Researcher: The target is an mRNA interferase from Streptosporangiaceae, and the site mixes nonpolar side chains with charged groups and exposed backbone. A binder has to cover the oily parts while compensating the polar groups for the water they lose.

The target sequence is: MRVRQGDIWWASFGDPIGREQGYDRPALVVSNDIFNRLVRDPVLAVPLTTRLRGWDTHIEIAPEETGLPKTSWAMVEQLRALSPERFGTRIGVVPSDVLSEITDWVADML

The starting minibinder, 79 residues long, is: RQKRRIRLLAGFMARALGIKDEGALERQFAISPKFEYHISLLKKYMVYPPKDGKEHRKPLIKFLESSKKFAEELVAADQ

Structure prediction before any mutation:
Amino acid sequence: MRVRQGDIWWASFGDPIGREQGYDRPALVVSNDIFNRLVRDPVLAVPLTTRLRGWDTHIEIAPEETGLPKTSWAMVEQLRALSPERFGTRIGVVPSDVLSEITDWVADML
Amino acid sequence: RQKRRIRLLAGFMARALGIKDEGALERQFAISPKFEYHISLLKKYMVYPPKDGKEHRKPLIKFLESSKKFAEELVAADQ
Repeated sequence: MRVRQGDIWWASFGDPIGREQGYDRPALVVSNDIFNRLVRDPVLAVPLTTRLRGWDTHIEIAPEETGLPKTSWAMVEQLRALSPERFGTRIGVVPSDVLSEITDWVADML
Repeated sequence: RQKRRIRLLAGFMARALGIKDEGALERQFAISPKFEYHISLLKKYMVYPPKDGKEHRKPLIKFLESSKKFAEELVAADQ
């Protein structure tokens, strides 16, 4: 399974030790493809939500062209290192301008 | 906010570098003067796109090797 920067995948966001489940969410991969191919596990990903909260770190992703069923927001402040083993179905890919906005926010938060 | 960055780096190092005591990493990152430097390396090598694709493997390999040495030193110091 190859995971690429800008991909949106269904992912399990449970803590493996805590066994907290019930949060399958779309995840946007933000780690670059040189890293993704060389290291392969983990990748850096941002969870998406369909709930509008208006936070500056929540970046809107329109459903057109992405495969998402409704408008979603990338919650950049919840960036995580995730195993690709947590990924299920690939939903789609974000447009490059949206990806650049999100990666700029990620870089600003680190 | 700082807790999230600490957890991100510890989670990355535990998984990518095989460091088993993730809790030790979290505790040591909270007091390490080198934490900000290693966060900047994570940003540099994992988030930003490579400039032209040339020679990016060497700096990434060096980043991983230095990160492993640093993480092992921190786990040992947590004892």

How do they meet?

Modeller: Every structure and binding effect here is computed, with nothing measured in an assay. The binder's first helix lies against the target's Leu79, Pro42 and Leu110. Its third helix makes backbone hydrogen bonds to target Asn32 and Gln5, and its fourth covers target Ile34, Phe35, Leu38 and Val39.

Researcher: Taking the start as the working design, does the Leu8Val candidate lose affinity?

Modeller: No, predicted affinity is preserved. Leu8, in the first helix, rests against target Leu79, Arg80 and Ala81. Valine keeps Leu79 and trades the others for target Leu110, apparently an even exchange. Leucine stays.

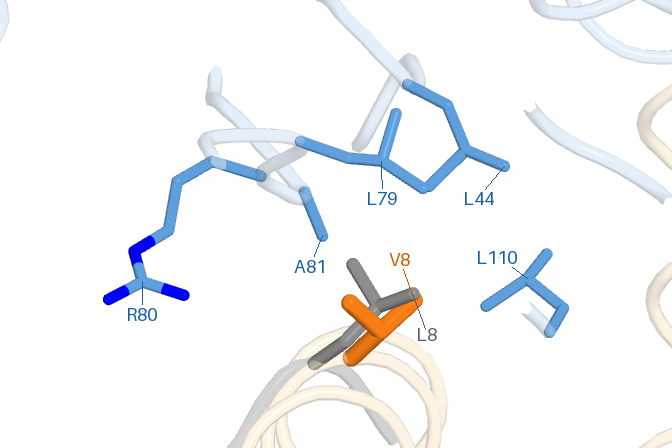
Leu8Val, with the old side chain gray, the new one orange, and target residues including Leu79, Arg80, Ala81 and Leu110 blue. Dashes in these pictures mark polar contacts in a single prediction; some don't hold up in repeat predictions, and the text doesn't count them.

Researcher: Does Leu8Ala make a better or a worse binder?

Modeller: A worse one, by prediction. Alanine gives up leucine's contacts and only grazes target Leu110, probably leaving the patch underfilled. Binder Arg4 also loses its hydrogen bond to the target's Glu77 backbone, though binder Lys43 gains one to that of Leu110.

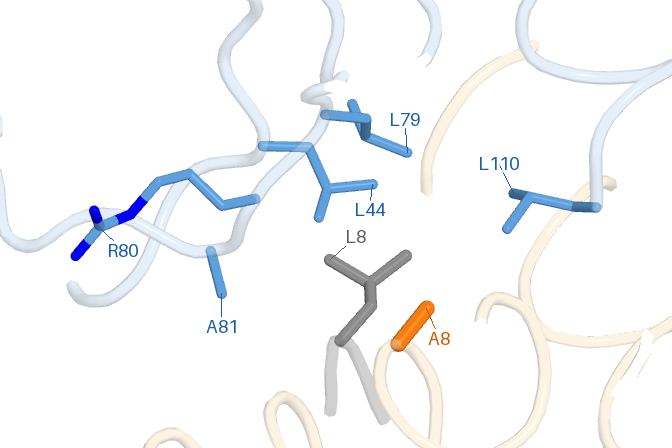
Leu8Ala beside target Leu79, Arg80, Ala81 and Leu110.

Researcher: Estimate whether Met46Val improves, impairs or maintains binding.

Modeller: It likely improves binding greatly, and this candidate becomes the working design. Like methionine, valine at this third-helix position touches target Phe35 and Leu44 and hydrogen-bonds through its backbone to Asn32, but it adds contact with target Ser31. I infer that a compact, branched side chain fits better where the backbones draw close, although contacts also shift elsewhere.

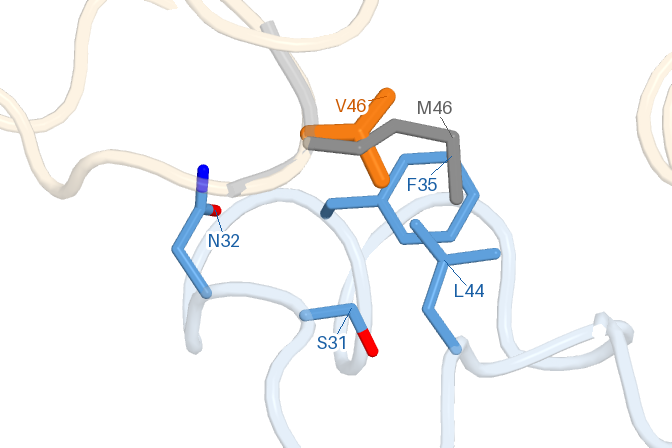
Met46Val among target Ser31, Asn32, Phe35 and Leu44.

Researcher: Would Arg15Leu hurt how this binder sticks?

Modeller: No, the prediction shows no real effect. Arg15, in the first helix, forms a salt bridge with target Asp41 in the starting design, but in the working design it simply leans on target Pro42 and Ala81. Leucine does likewise, so the charge seems dispensable here. Arginine stays.

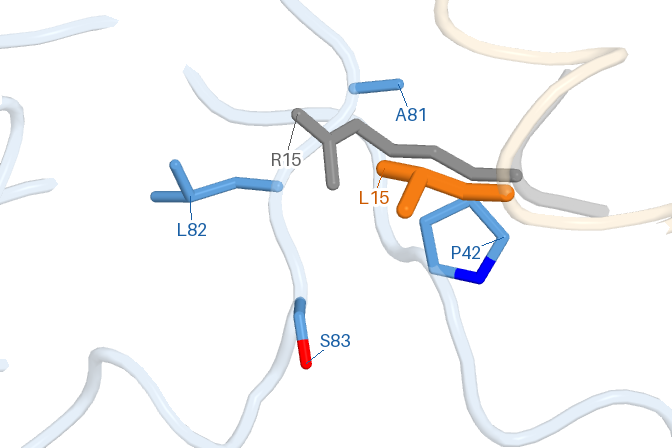
Arg15Leu near target Pro42, Ala81, Leu82 and Ser83.

Researcher: Can Leu8Tyr be regarded as beneficial for engaging the target?

Modeller: No, it is predicted to be detrimental. Tyrosine keeps target Leu79, exchanges Arg80 for Leu110 and hydrogen-bonds to the Glu77 backbone, while binder Arg15 loses touch with target Pro42. The bulky ring may disturb the seating of the helix by more than the new bond repays.

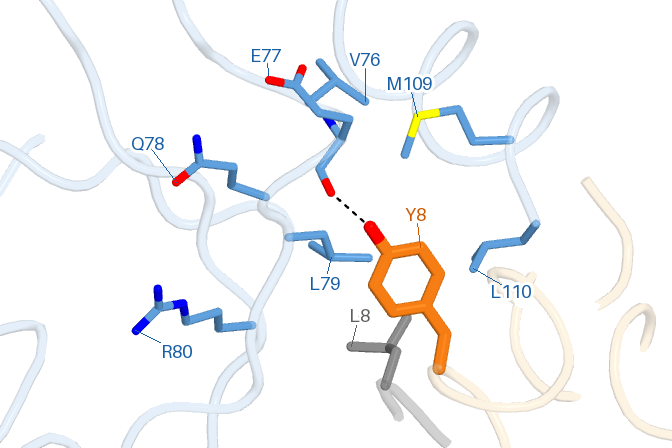
Leu8Tyr with target Glu77, Leu79, Arg80 and Leu110.

Researcher: Is Tyr48Leu expected to enhance or reduce affinity?

Modeller: It is expected to do neither, so tyrosine remains. Either residue in this binder loop touches target Ala107 and bonds to target Asn32 through its backbone, which suggests the aromatic ring adds little.

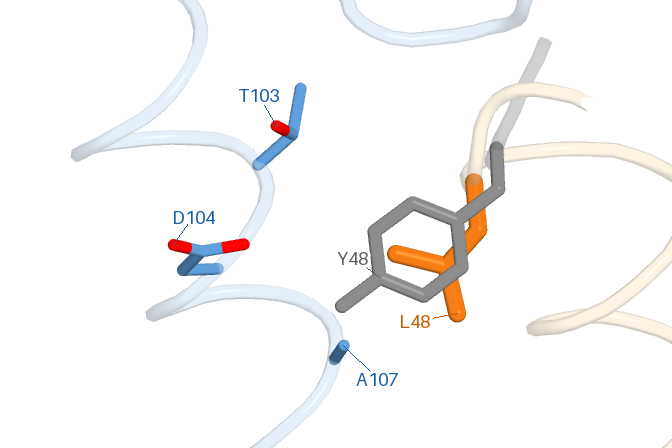
Tyr48Leu beside target Thr103, Asp104 and Ala107.

Researcher: Does the Leu8Ile candidate lose affinity?

Modeller: No, modelled affinity holds, and the working design is unchanged. Isoleucine keeps target Leu79 and meets Leu110 in place of Arg80, much as valine does. A medium-sized aliphatic side chain seems sufficient, whatever its branching.

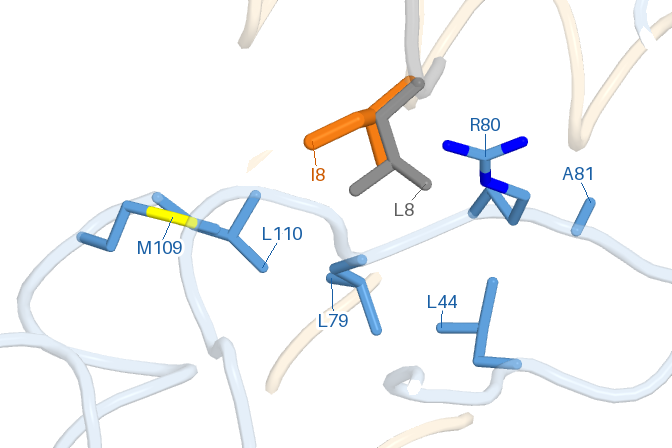
Leu8Ile near target Leu79, Arg80 and Leu110.

Researcher: Is the binder better or worse with Val46Leu?

Modeller: Far worse, in the prediction. Leucine retains the backbone bonds to target Asn32 and the contacts with Phe35 and Leu44 but, like methionine, misses Ser31. Binder Glu55 also loses its salt bridge to target Arg37 and its contact with Ile34. Being nonpolar is apparently not enough when the side chain is longer than valine.

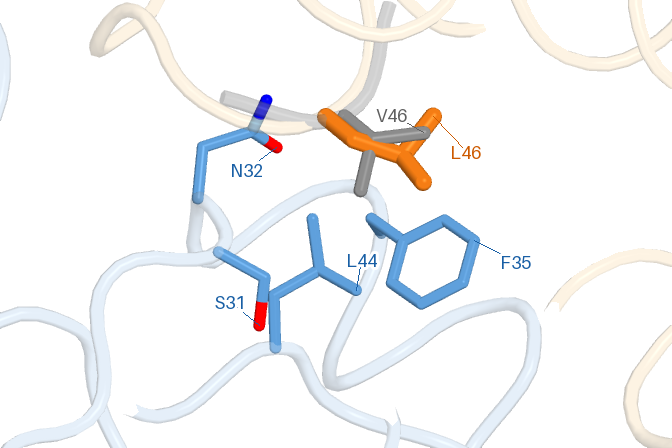
Val46Leu among target Ser31, Asn32, Phe35 and Leu44.

Researcher: What is your estimate for Ile39Glu: improved, impaired or maintained binding?

Modeller: Likely impaired, and severely. Ile39, in the third helix, sits against target Leu110. Glutamate still reaches it, but places a charge against a hydrocarbon side chain, probably at a high cost in lost hydration. Binder Arg5 loses its contact with that leucine too.

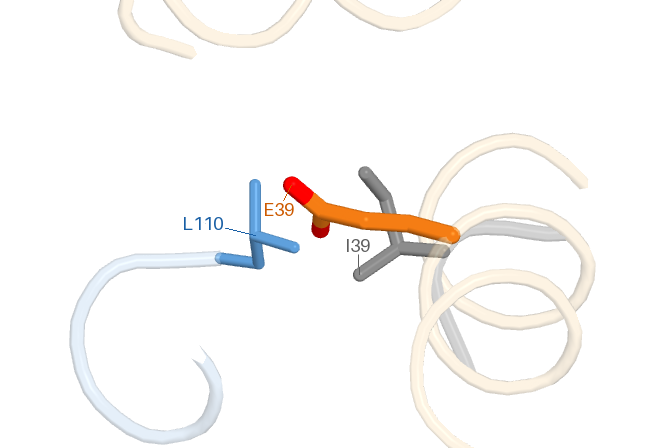
Ile39Glu beside target Leu110.

Researcher: Would Arg15Lys hurt binding?

Modeller: No, it likely has no real effect, and it is not carried forward. Lysine offers a similarly long, positive side chain and preserves the contacts with target Pro42 and Ala81.

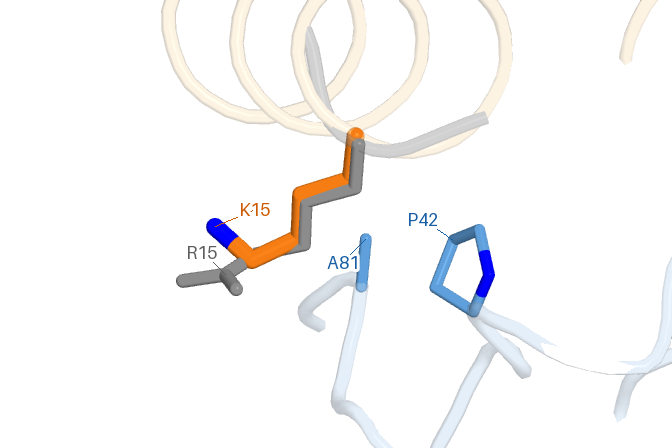
Arg15Lys with target Pro42 and Ala81.

Researcher: Can Val46Asn be counted as beneficial?

Modeller: No, it is predicted to be highly detrimental. The candidate has no reliable placement on the target, so its contacts are unknown. Asparagine is close to valine in size, but its polar amide presumably suits target Phe35 and Leu44 poorly.

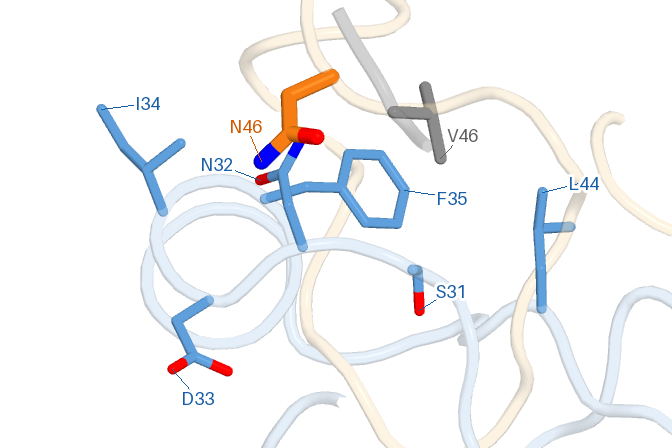
Val46Asn laid onto the earlier design's pose, near target Ser31, Asn32, Phe35 and Leu44.

Researcher: Should Arg7Leu be expected to raise or lower affinity?

Modeller: Neither is expected, and arginine is kept. Although this position belongs to the first helix, neither side chain makes lasting contact with the target.

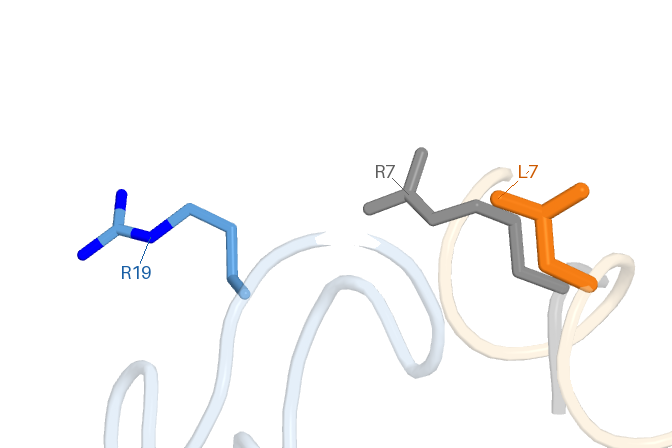
Arg7Leu with target Arg19.

Researcher: Does Arg15Trp cost the binder affinity?

Modeller: Yes, predicted affinity is lost. Tryptophan keeps target Pro42 and Ala81, spreads onto Asp41, Leu82 and Ser83, and hydrogen-bonds to Asp41. Those added contacts do not explain the loss, though covering polar groups with a large ring may carry a cost.

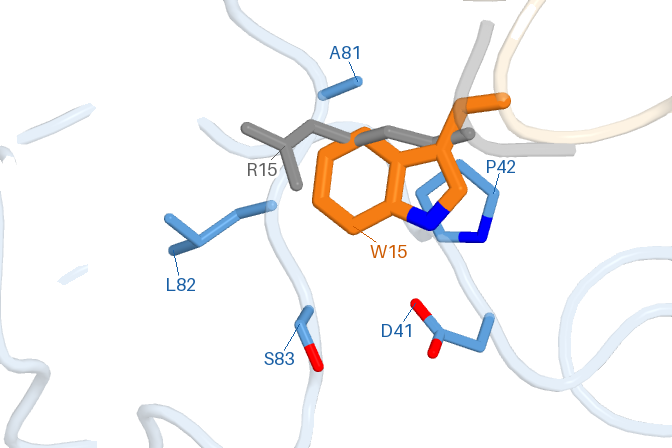
Arg15Trp beside target Asp41, Pro42, Ala81, Leu82 and Ser83.

Researcher: Does Val47Trp give a better or a worse binder?

Modeller: A far worse one, as modelled. Val47, in the third helix, nestles against target Thr103 and Val106. Tryptophan keeps Val106 and the backbone bond to target Gln5, but leaves Thr103 and reaches target Val30, Leu44, Leu79, Ala107 and Leu110. Meanwhile binder Ala16, Lys43 and Glu55 lose contacts, so the ring may be wedging the partners out of alignment.

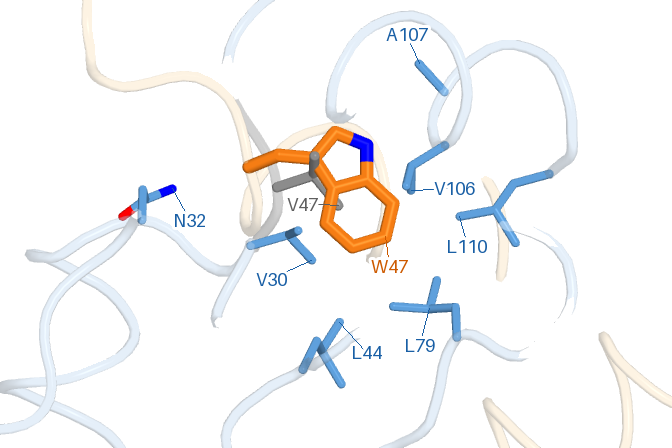
Val47Trp among target Val30, Leu44, Leu79, Val106, Ala107 and Leu110.

Researcher: Would you estimate that Pro59Gly improves, impairs or maintains binding?

Modeller: It likely improves binding, and the mutation joins the working design. Neither residue at this fourth-helix position touches the target steadily. Nearby, binder Pro50 gains contact with target Asn32, and binder His56 takes over target Ile34 from binder Glu55, which also loses its salt bridge to target Arg37. Removing proline's rigid ring may let this stretch settle differently.

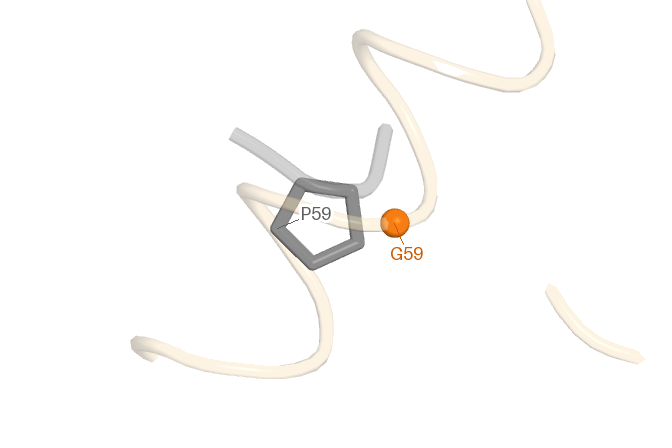
Pro59Gly, with no target residue close enough to be drawn.

Researcher: With Gly59 in place, would Arg15Leu hurt?

Modeller: Yes, it is predicted to hurt badly. Leucine holds target Pro42 but now loses Ala81, a small change that hardly explains so large a drop. The same mutation is neutral with Pro59, so a result need not transfer between designs.

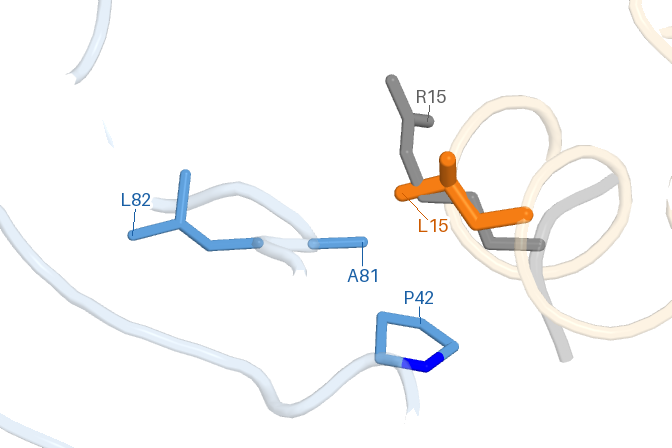
Arg15Leu near target Pro42, Ala81 and Leu82.

Researcher: Can Arg15Ser be regarded as beneficial?

Modeller: No, it is computed to be inconsequential, and arginine stays. Serine also keeps target Pro42 and loses Ala81, so that lost contact alone cannot account for leucine's result.

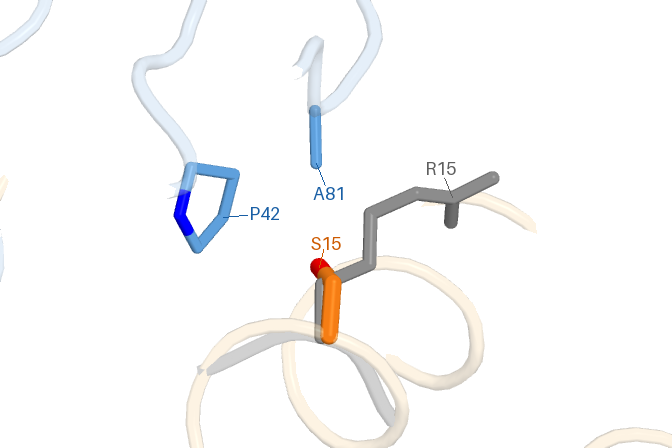
Arg15Ser with target Pro42 and Ala81.

Researcher: Is Leu42Lys expected to be affinity-enhancing or affinity-reducing?

Modeller: It is expected to be strongly reducing. Binder Leu42, in the third helix, only brushes target Leu44 and Leu110, yet with lysine no dependable bound arrangement emerges. A charge in these nonpolar surroundings may upset the interface or the binder's own fold.

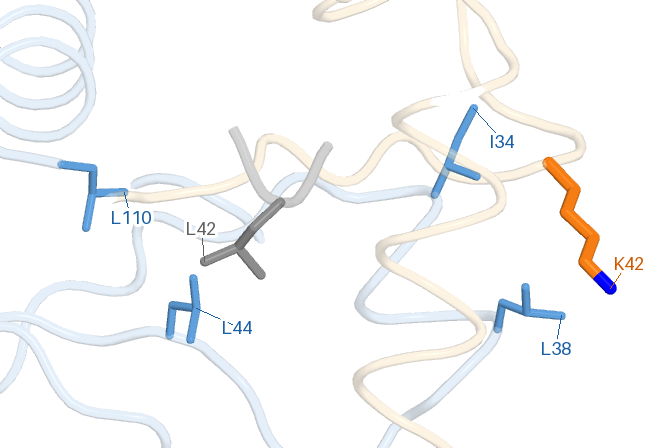
Leu42Lys laid onto the earlier design's pose, near target Ile34, Leu38, Leu44 and Leu110.

Researcher: Which candidate ranks best overall?

Modeller: The one carrying Met46Val and Pro59Gly. It is predicted to bind far better than the start, with a confidently modelled interface.

Its sequence is: RQKRRIRLLAGFMARALGIKDEGALERQFAISPKFEYHISLLKKYVVYPPKDGKEHRKGLIKFLESSKKFAEELVAADQ

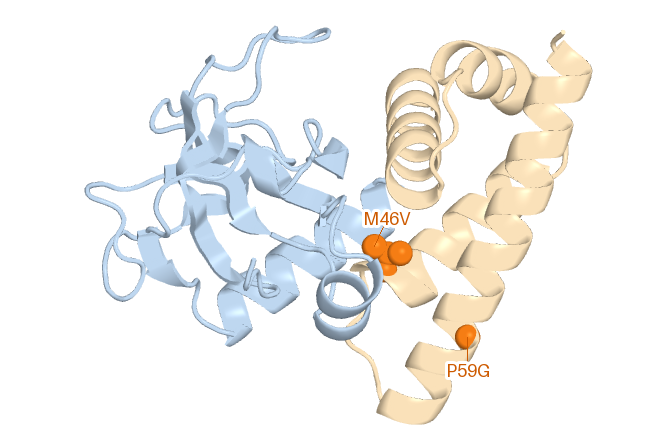
The whole final complex, with the target pale blue, the binder pale orange, and the Met46Val and Pro59Gly sites as orange spheres.

Researcher: What does this target want from a binder?

Modeller: The predictions favor backbone hydrogen bonds surrounded by closely fitted nonpolar side chains. Binder residues 45 to 48 supply the bonds to target Asn32 and Gln5, with compact valines at 46 and 47. Position 8 suits a medium aliphatic residue against target Leu79, and positions 39 and 42 are best left nonpolar near target Leu110. Binder Phe12, Leu60 and Leu64 cover the target helix around Phe35, though no mutation tests them. Glycine is favored over proline at 59, while 7 and 48 tolerate leucine.

The predictions argue against a longer or polar side chain at 46, tryptophan at 47, alanine or tyrosine at 8, glutamate at 39 and lysine at 42. At 15 they favor keeping a polar residue such as arginine, lysine or serine, since tryptophan fares worse and leucine depends on the rest of the design.